Target, a VOC family protein from Puniceicoccales (possibly one domain of it): MKNLKAVIPVIHSTNIEVSLQYYCEGLGFTKEWDYCQGEGTERVTYVGLQLEGIWIHLSSFSGDGVTGSVTAFAVSDVDALFSKFQSNKIEVGLEPCDQSWGNREMYLNDPDGNHLRFIQEK

Starting nanobody, numbered sequentially along its chain: QVQLVESGGGLVQPGGSLRLSCAASRSLSDFVLVGWYRQAPGKERESVASHFLAYNIDYADSVKGRFTISRDNAKNTVYLQMNSLKPEDTAVYYCTTRDYTGPGRSWGQGTQVTVSS

A model of the two together, with the target as the first chain:
């Protein structure tokens, strides 16, 4: 019986509202839940996001890492994803291109400088 | 899908104590959040105590210093120790959980706490 249930990247955000616009409106993630710390505050400090059943979390907690992380997503069609991101006016740092190691890859930077890589195995 | 069963509610005088229990049908390690909400007659449901990510505990200002959330992972049970109870703590108390991966939030049926002088 397997003990591991999932892997969930936790991406550090310095401004959850800005990150939500980027990941949800820009990249197409769905915010499935959020967490607000402190009585009487509406300020969200942590969120659960998913896209096509793949989960990530965004955290502004000081103990949940630092900006500048790298998260790689294995994808079936990186060019289709690029077209969707362009239509949503997402700035793409490395447009889909073939790499010498056999993949076709696209790279983004989120608002906090975290790196997102979308990798299509060829 | 999780079933949550609360117990430990009842009638108590001001200044008294109660301990609420919430038995979960799954391991507490499945949940990014376990917590307690309450709803008084005619009021909206409000957060009382939350245990988020197993290390971040938060309380409503109105209960800080009087209420303590805790958990027993071996028994899949969450507790709320309520001390120095006041009439304004009268409410139905609900246990709640949220999965690490999943859109749903689960709620128990609630347990009545009545603080009456």
């Amino acid at each position: 019986m397997k003990n591991l249930k999932a892997v969930i990247p936790v991406i550090h955000s310095t401004n959850i509202e800005v990150s939500l616009q980027y990941y949800c409106e820009g990249l197409g993630f769905t915010k499935e839940w959020d967490y607000c710390q402190g009585e009487g505050t509406e300020r969200v400090t942590y969120v659960g996001l998913q896209l096509e059943g793949i989960w990530i979390h965004l955290s502004s907690f000081s103990g949940d890492g630092v900006t500048g992380s790298v998260t790689a997503f294995a994808v079936s069609d990186v060019d289709a994803l690029f077209s969707k991101f362009q239509s949503n006016k997402i700035e793409v740092g490395l447009e889909p291109c073939d790499q010498s190691w056999g993949n076709r890859e696209m790279y983004l930077n989120d608002p906090d400088g975290n790196h997102l890589r979308f990798i299509q195995e060829k | 899908q999780v079933q949550l069963v609360e117990s430990g509610g009842g009638l108590v005088q001001p200044g008294g104590s109660l301990r609420l229990s919430c038995a979960a049908s799954r391991s507490l390690s499945d949940f990014v959040l376990v917590g307690w909400y309450r709803q008084a007659p005619g009021k909206e449901r409000e957060s009382v105590a939350s245990h988020f990510l197993a290390y971040n505990i938060d309380y409503a200002d109105s209960v800080k210093g009087r209420f303590t959330i805790s958990r027993d992972n071996a028994k899949n049970t969450v507790y709320l120790q309520m001390n120095s109870l006041k009439p304004e703590d009268t409410a139905v108390y609900y246990c709640t959980t949220r999965d690490y991966t999943g859109p749903g939030r689960s709620w128990g049926q609630g347990t009545q706490v009545t603080v009456s002088s």

All structures and binding outcomes here were predicted by modelling, and none was measured.

## Mutant 1

With D30W/F52I/Y100I, the binder was predicted to rank far below the incumbent, the starting design. The mutant could not be placed reliably on the target. The swaps removed CDR1 Asp30's salt bridge to target Lys5, CDR2 Phe52's ring against target Trp33, Tyr35, Tyr46 and Phe61, and CDR3 Tyr100's ring against target Ile8. Any of these could have mattered.

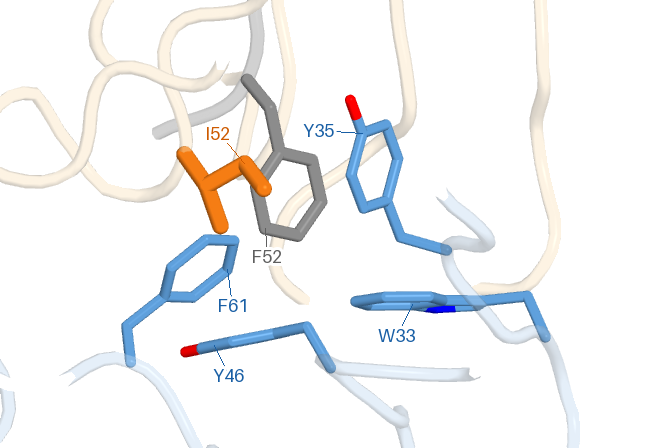
F52I beside target Trp33, Tyr35, Tyr46 and Phe61, with the old side chain gray, the new one orange and target residues blue. These views use one predicted model apiece and draw its polar contacts as dashes; the text follows the consensus of the predictions, so the two can differ.

## Mutant 2

Introducing R98L/T101N/G102M into CDR3 raised the predicted affinity. Leu98 lay against target Trp33 as arginine had, perhaps suiting the indole better for being uncharged. Asn101 kept threonine's packing on target Ile8 and Trp55 and added a backbone hydrogen bond to Trp55. Met102, like glycine, only grazed the two tryptophans.

Binder Gly104 gained a backbone-to-backbone hydrogen bond with target Glu32, while in CDR2 Phe52 left Trp33 and Leu53 left Tyr46 and Phe61. Better backbone pairing may have outweighed those losses. All three swaps were carried forward as the new incumbent.

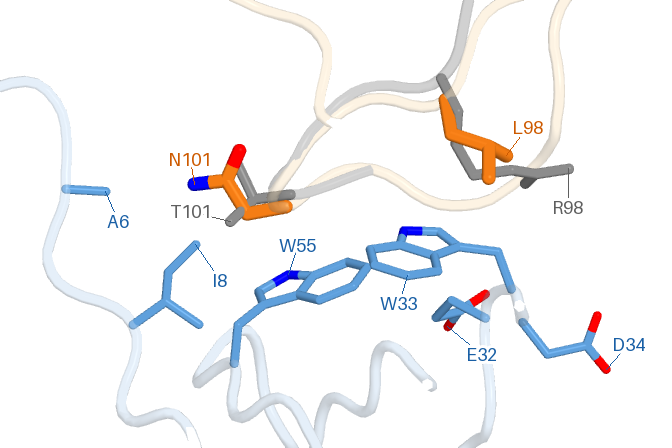
T101N and R98L near target Ile8, Glu32, Trp33 and Trp55.

## Mutant 3

The S50G/N56L/N101P mutant's affinity was estimated to be far lower than the incumbent's, and its pose was uncertain. In CDR2, Ser50 and Asn56 had only brushed target Tyr35 and Phe61, respectively. CDR3 Asn101 had hydrogen-bonded to target Trp55 through its backbone. Proline lacks an amide hydrogen and restricts the chain, so it may have disrupted that pairing.

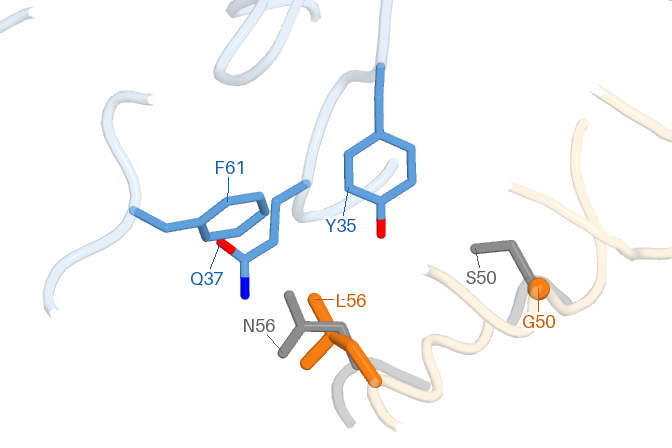
N56L and S50G, laid onto the incumbent's pose, near target Tyr35, Gln37 and Phe61.

## Mutant 4

Logged N56G/D99S/N101T; predicted affinity worsened. CDR2 position 56 lost its faint touch on target Phe61. In CDR3, Ser99 kept the backbone hydrogen bond to target Trp33, and Thr101 reproduced asparagine's contacts with target Ile8 and Trp55. Binder Leu53 and Tyr55 even gained packing, so the contacts did not explain the decline.

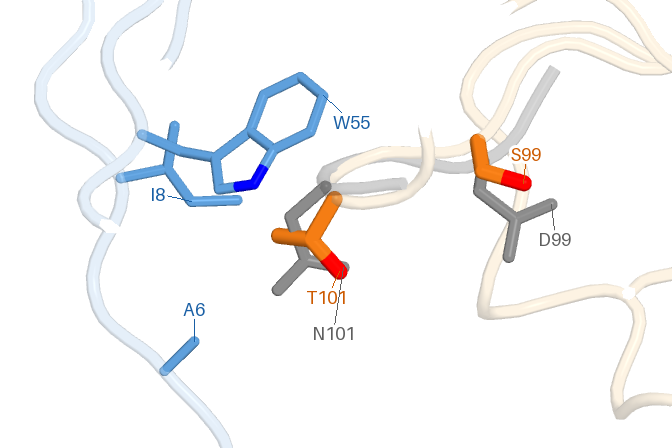
N101T and D99S with target Ala6, Ile8 and Trp55.

## Mutant 5

Scored the S29N/S50D/L98G mutant; the predicted effect was strongly detrimental. No dependable pose emerged. CDR1 Ser29 had been at the fringe of target Lys5, and CDR2 Ser50 at the fringe of target Tyr35. Aspartate put a charge near that ring, while glycine removed the CDR3 side chain resting on target Trp33. Either could have been costly.

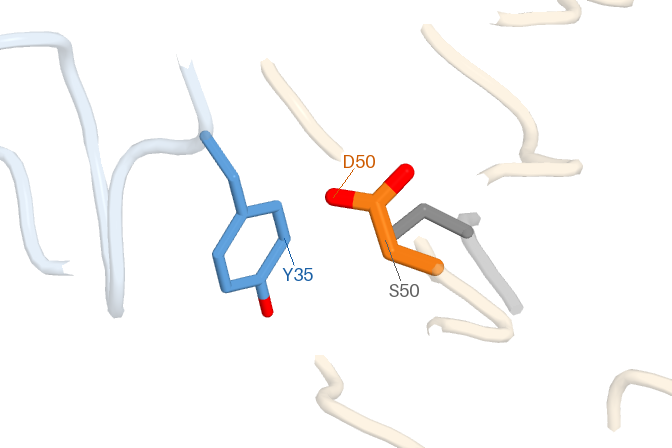
S50D next to target Tyr35.

## Mutant 6

The binder with S50I/Y100V/R105D was predicted to underperform the incumbent by a wide margin, and its placement was unresolved. CDR3 Tyr100 had packed against target His57 and hydrogen-bonded to it through the backbone, and valine offered much less surface. Aspartate at 105 may have been repelled by target Asp34, which arginine had skimmed. Isoleucine added bulk in CDR2 near target Tyr35.

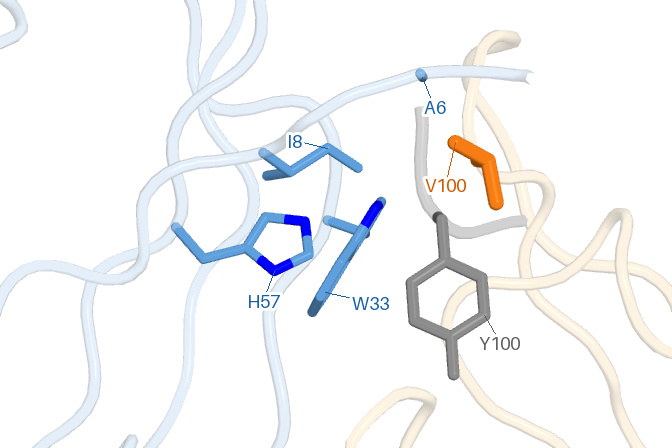
Y100V among target Ala6, Ile8, Trp33 and His57.

## Mutant 7

With L98I/Y100P/G104N, the binder was expected to rank far below the incumbent. Modelling gave no trustworthy complex. These CDR3 positions had supplied packing on target Trp33 and backbone hydrogen bonds to target His57 and Glu32, respectively. Beta-branching at 98, proline at 100 and the loss of glycine at 104 all limit backbone shapes, which may have distorted the loop.

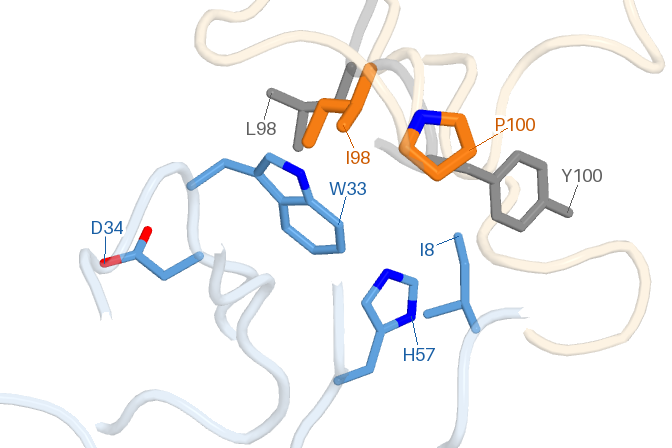
Y100P and L98I near target Ile8, Trp33, Asp34 and His57.

## Mutant 8

Introducing F52M/D99H/R105Y raised the predicted affinity greatly. CDR2 Met52 touched the same target rings as phenylalanine: Tyr35, Tyr46 and Phe61. Its flexible, sulfur-bearing chain may have let the neighbors settle, since binder Ser50 hydrogen-bonded to Tyr35, Leu53 returned to Tyr46 and Tyr55 packed against Phe61.

In CDR3, Tyr105 hydrogen-bonded to the backbone of target Asp34, which arginine had hardly reached. His99 gave up aspartate's backbone bond to target Trp33, and Asn101 slipped off target Ile8. The gain could not be assigned to one swap, and all three passed into the new incumbent.

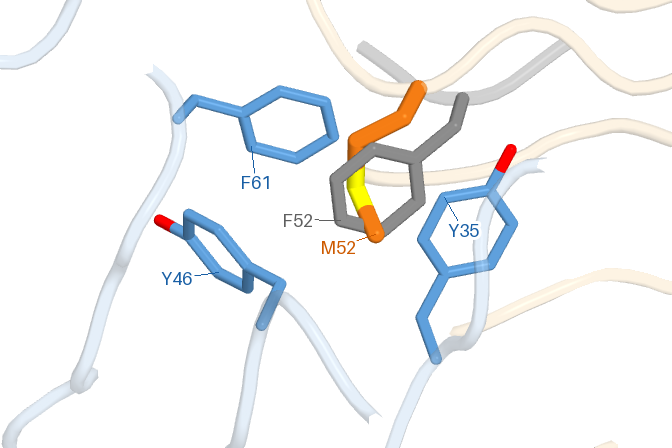
F52M against target Tyr35, Tyr46 and Phe61.

## Mutant 9

The L33G/M102K/Y105R mutant's affinity was estimated to be much lower than the incumbent's. Glycine erased CDR1 Leu33's packing on target Tyr35, and CDR3 Arg105 lost tyrosine's hydrogen bond to target Asp34. Lys102 preserved methionine's backbone bond to target Trp33. Binder Val32 gained target Tyr46, but Leu53 lost it and Tyr100 left target Ala6, suggesting a looser fit in both loops.

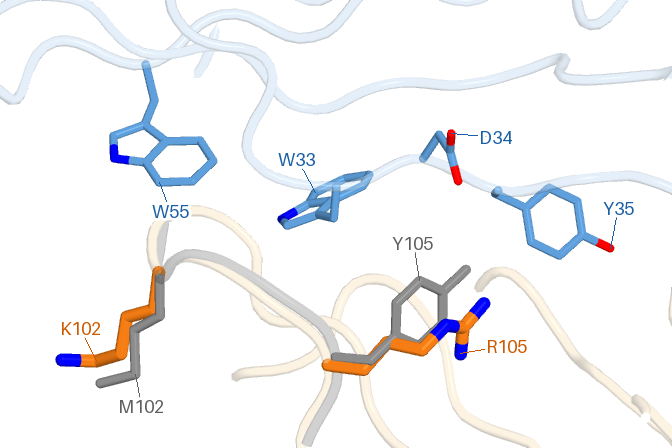
M102K and Y105R beside target Trp33, Asp34, Tyr35 and Trp55.

## Mutant 10

Logged S27E/M52V/L98F; predicted affinity worsened sharply. The mutant found no convincing pose. CDR1 Ser27 had been marginal to target Lys5. Valine was perhaps too short to span target Tyr35, Tyr46 and Phe61 as Met52 had, and phenylalanine may have crowded Leu98's place on target Trp33.

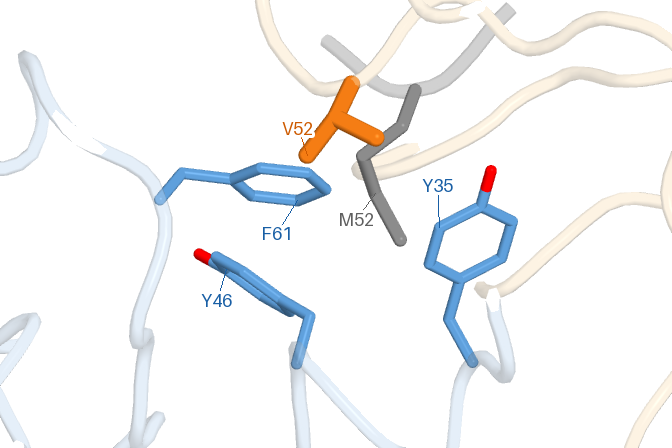
M52V facing target Tyr35, Tyr46 and Phe61.

## Mutant 11

Scored the Y55V/M102Y/G104F mutant; the predicted verdict was heavily detrimental, with no reliable placement. CDR2 Tyr55 had packed on target Tyr46, Phe61 and Asp64 and hydrogen-bonded to Asp64. Valine had neither its reach nor its hydroxyl. The large rings at CDR3 positions 102 and 104 may also have disturbed backbone bonds to target Trp33 and Glu32.

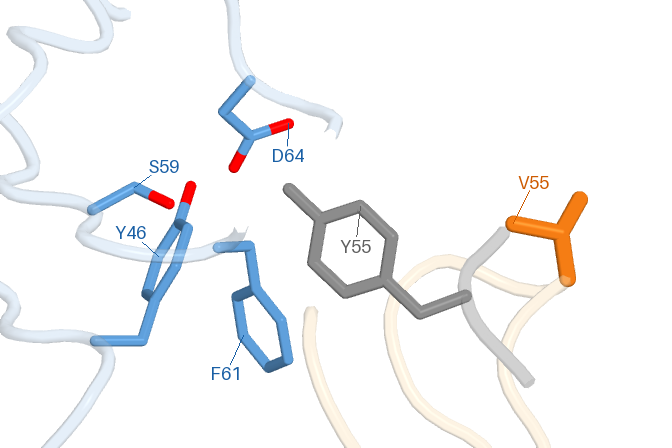
Y55V, laid onto the incumbent's pose, near target Tyr46, Ser59, Phe61 and Asp64.

## Mutant 12

The binder with N101T/M102G/Y105R was predicted to fall far short of the incumbent. These swaps restored starting residues in CDR3. Thr101 packed on target Ile8 and Trp55 but lacked the backbone bond to Trp55, and Arg105 again missed the bond to target Asp34. Gly102 still bonded to target Trp33.

Binder Tyr100 and Pro103 also lost their packing on target Ala6 and Glu32, respectively. Threonine had kept the Trp55 bond in mutant 4, so that loss probably depended on the surrounding loop.

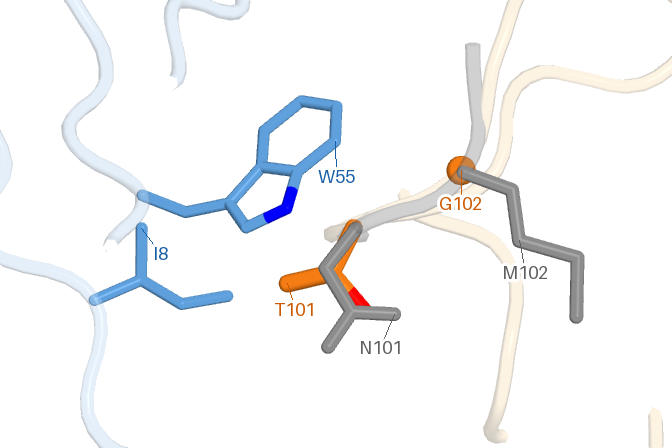
N101T and M102G with target Ile8 and Trp55.

## Mutant 13

With S29H/L53Y/N101P, the binder was predicted to rank far beneath the incumbent. Its position on the target was uncertain. CDR1 Ser29 had hydrogen-bonded to target Lys5 and CDR2 Leu53 had rested on target Tyr46, and both became bulkier. As in mutant 3, proline at 101 may have broken CDR3's backbone pairing with target Trp55.

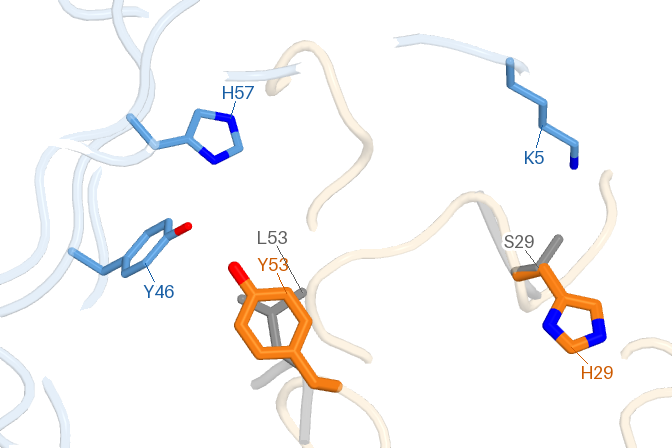
L53Y and S29H, laid onto the incumbent's pose, near target Lys5, Tyr46 and His57.

## Mutant 14

Introducing D58G/N101G/Y105P lowered the predicted affinity steeply and left no credible pose. CDR2 Asp58 had packed on target Gln37 and hydrogen-bonded to the Gly38 backbone, and glycine had no side chain to offer there. CDR3 lost the side chains that met target Trp55 and Asp34, so support was probably withdrawn from both loops.

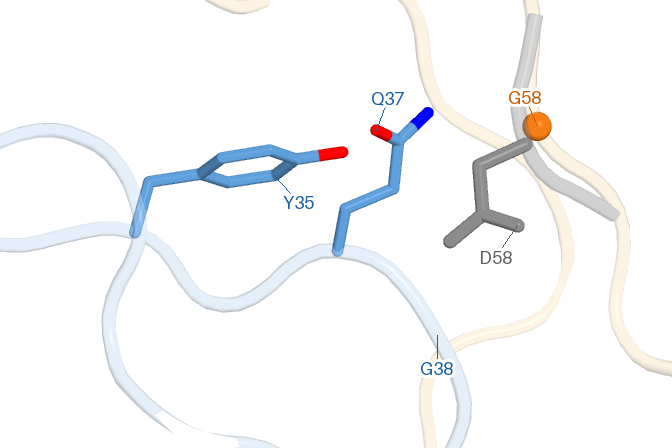
D58G, laid onto the incumbent's pose, beside target Tyr35, Gln37 and Gly38.

## Mutant 15

The L33F/D58G/Y105S mutant's affinity was estimated to be far below the incumbent's. The complex could not be modelled with confidence. Asp58's hold on target Gln37 and Gly38 was again removed. Phenylalanine may have been too large for Leu33's spot on target Tyr35, and serine too short to reach target Asp34 from position 105.

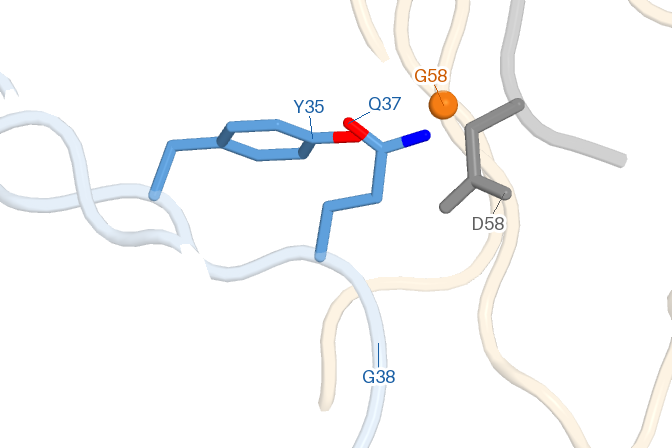
D58G near target Tyr35, Gln37 and Gly38.

## Mutant 16

Logged S50L/Y55I/D58H, all in CDR2; predicted affinity worsened greatly. Leu50 traded serine's hydrogen bond to target Tyr35 for packing. Ile55 held no lasting contact, forfeiting tyrosine's grip on target Tyr46, Phe61 and Asp64. Binder Tyr100 also left target Ala6. His58 kept the contacts with target Gln37 and Gly38, so positions 50 and 55 were the likelier causes.

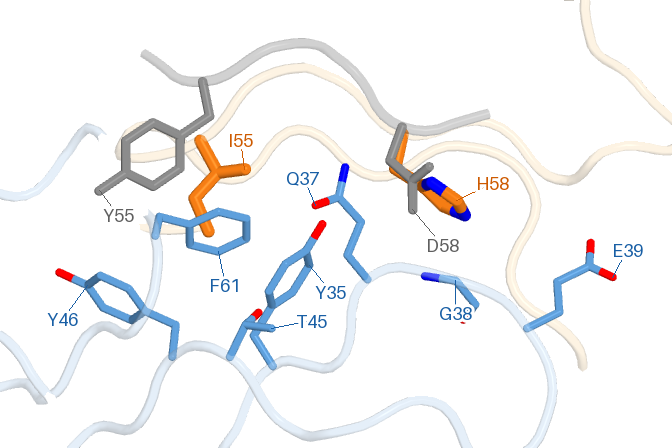
D58H and Y55I near target Tyr35, Gln37, Gly38, Tyr46 and Phe61.

## Mutant 17

Scored the M52Y/Y100L/Y105W mutant; the predicted effect was severely detrimental. Tyr52 kept target Tyr46 but lost Tyr35 and Phe61. Binder Ser50 lost its hydrogen bond and Tyr55 its packing on target Phe61 and Asp64, although Val32 gained Tyr46. The rigid, hydroxyl-bearing ring may have unsettled CDR2.

CDR3 changed less. Leu100 retained target Ile8 and the His57 bond but not Ala6, while Trp105 retained the Asp34 bond and added packing on Tyr35.

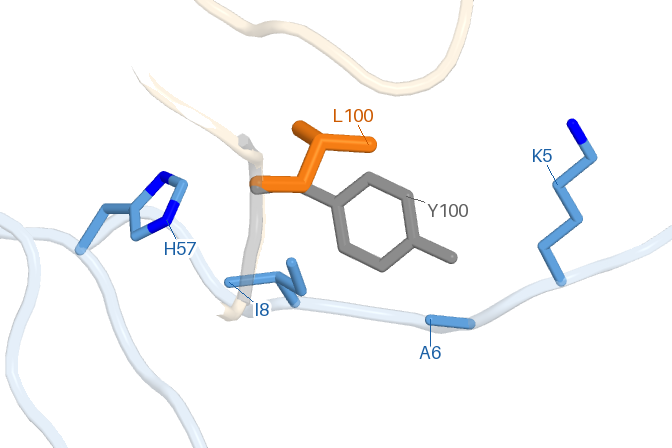
Y100L beside target Lys5, Ala6, Ile8 and His57.

## Mutant 18

The binder with M52F/N56A/M102K was predicted to underperform the incumbent. Phe52 reached the same target rings as methionine, and position 56 stayed peripheral. However, binder Ser50 lost its bond to target Tyr35 and Asp58 its packing on target Gln37, consistent with methionine accommodating its neighbors better. Lys102 lacked the backbone bond to target Trp33, though it had kept that bond in mutant 9, so lysine alone did not explain this.

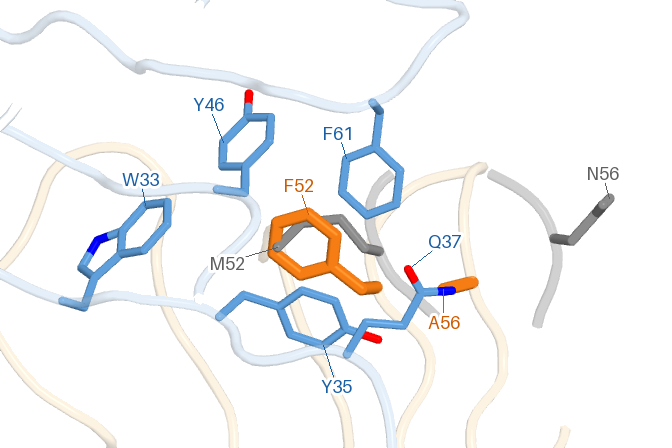
M52F and N56A near target Trp33, Tyr35, Gln37, Tyr46 and Phe61.

## Mutant 19

With D58I/L98M/G104S, the binder was expected to rank far below the incumbent, and no reliable pose was found. Isoleucine offered no polar group for CDR2's bond to target Gly38. In CDR3, methionine altered the shape presented to target Trp33, and serine may have hindered Gly104's close backbone approach to target Glu32.

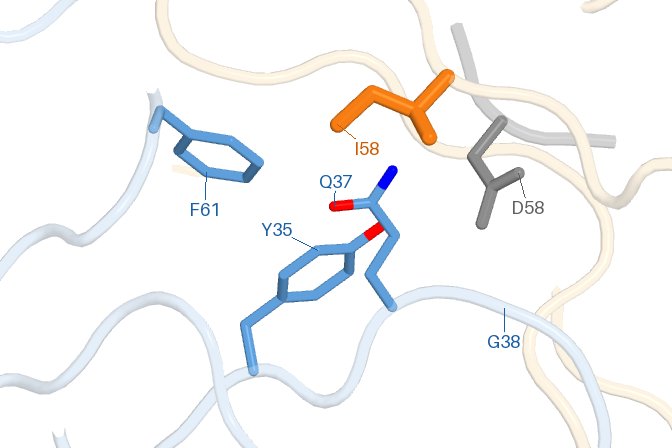
D58I near target Tyr35, Gln37, Gly38 and Phe61.

## Final design

Mutant 8 was the best overall, carrying F52M/R98L/D99H/T101N/G102M/R105Y relative to the start. It was predicted to bind far better than the starting design, with moderate confidence in the modelled interface.

Final sequence: QVQLVESGGGLVQPGGSLRLSCAASRSLSDFVLVGWYRQAPGKERESVASHMLAYNIDYADSVKGRFTISRDNAKNTVYLQMNSLKPEDTAVYYCTTLHYNMPGYSWGQGTQVTVSS

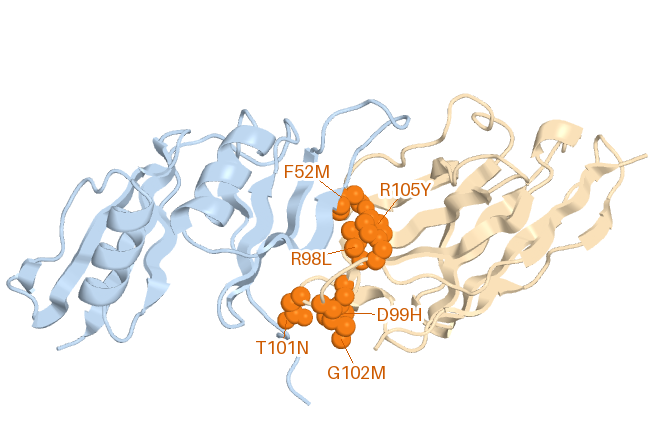
The whole final complex, with the target pale blue, the binder pale orange and side chains that differ from the start as orange spheres.

## What the target wants

Every mutant combined swaps, so preferences at single positions were inferences. The predictions favored nonpolar cover for the target's aromatic residues: binder Val32 and Leu98 on Trp33, Leu33 on Tyr35, Leu53 on Tyr46, and flexible Met52 across Tyr35, Tyr46 and Phe61.

Around that core, they favored well-placed polar groups. These were binder Ser29 and Asp30 at target Lys5, small Ser50 at Tyr35, long aromatic Tyr55 at Phe61 and Asp64, and a hydrogen-bonding side chain such as Asp58 at the Gly38 backbone.

In CDR3, they favored backbone hydrogen bonds from Tyr100, Asn101, Met102 and Gly104 to target His57, Trp55, Trp33 and Glu32, respectively. Tyr100 also covered target Ala6 and Ile8, and an aromatic donor at 105, best seen with tyrosine, reached the Asp34 backbone.

The predictions disfavored mutants with proline at binder positions 100, 101 or 105, beta-branched residues at 52 or 55, glycine or isoleucine at 58, or any tested replacement of Ser50, Leu98, Tyr100 or Gly104.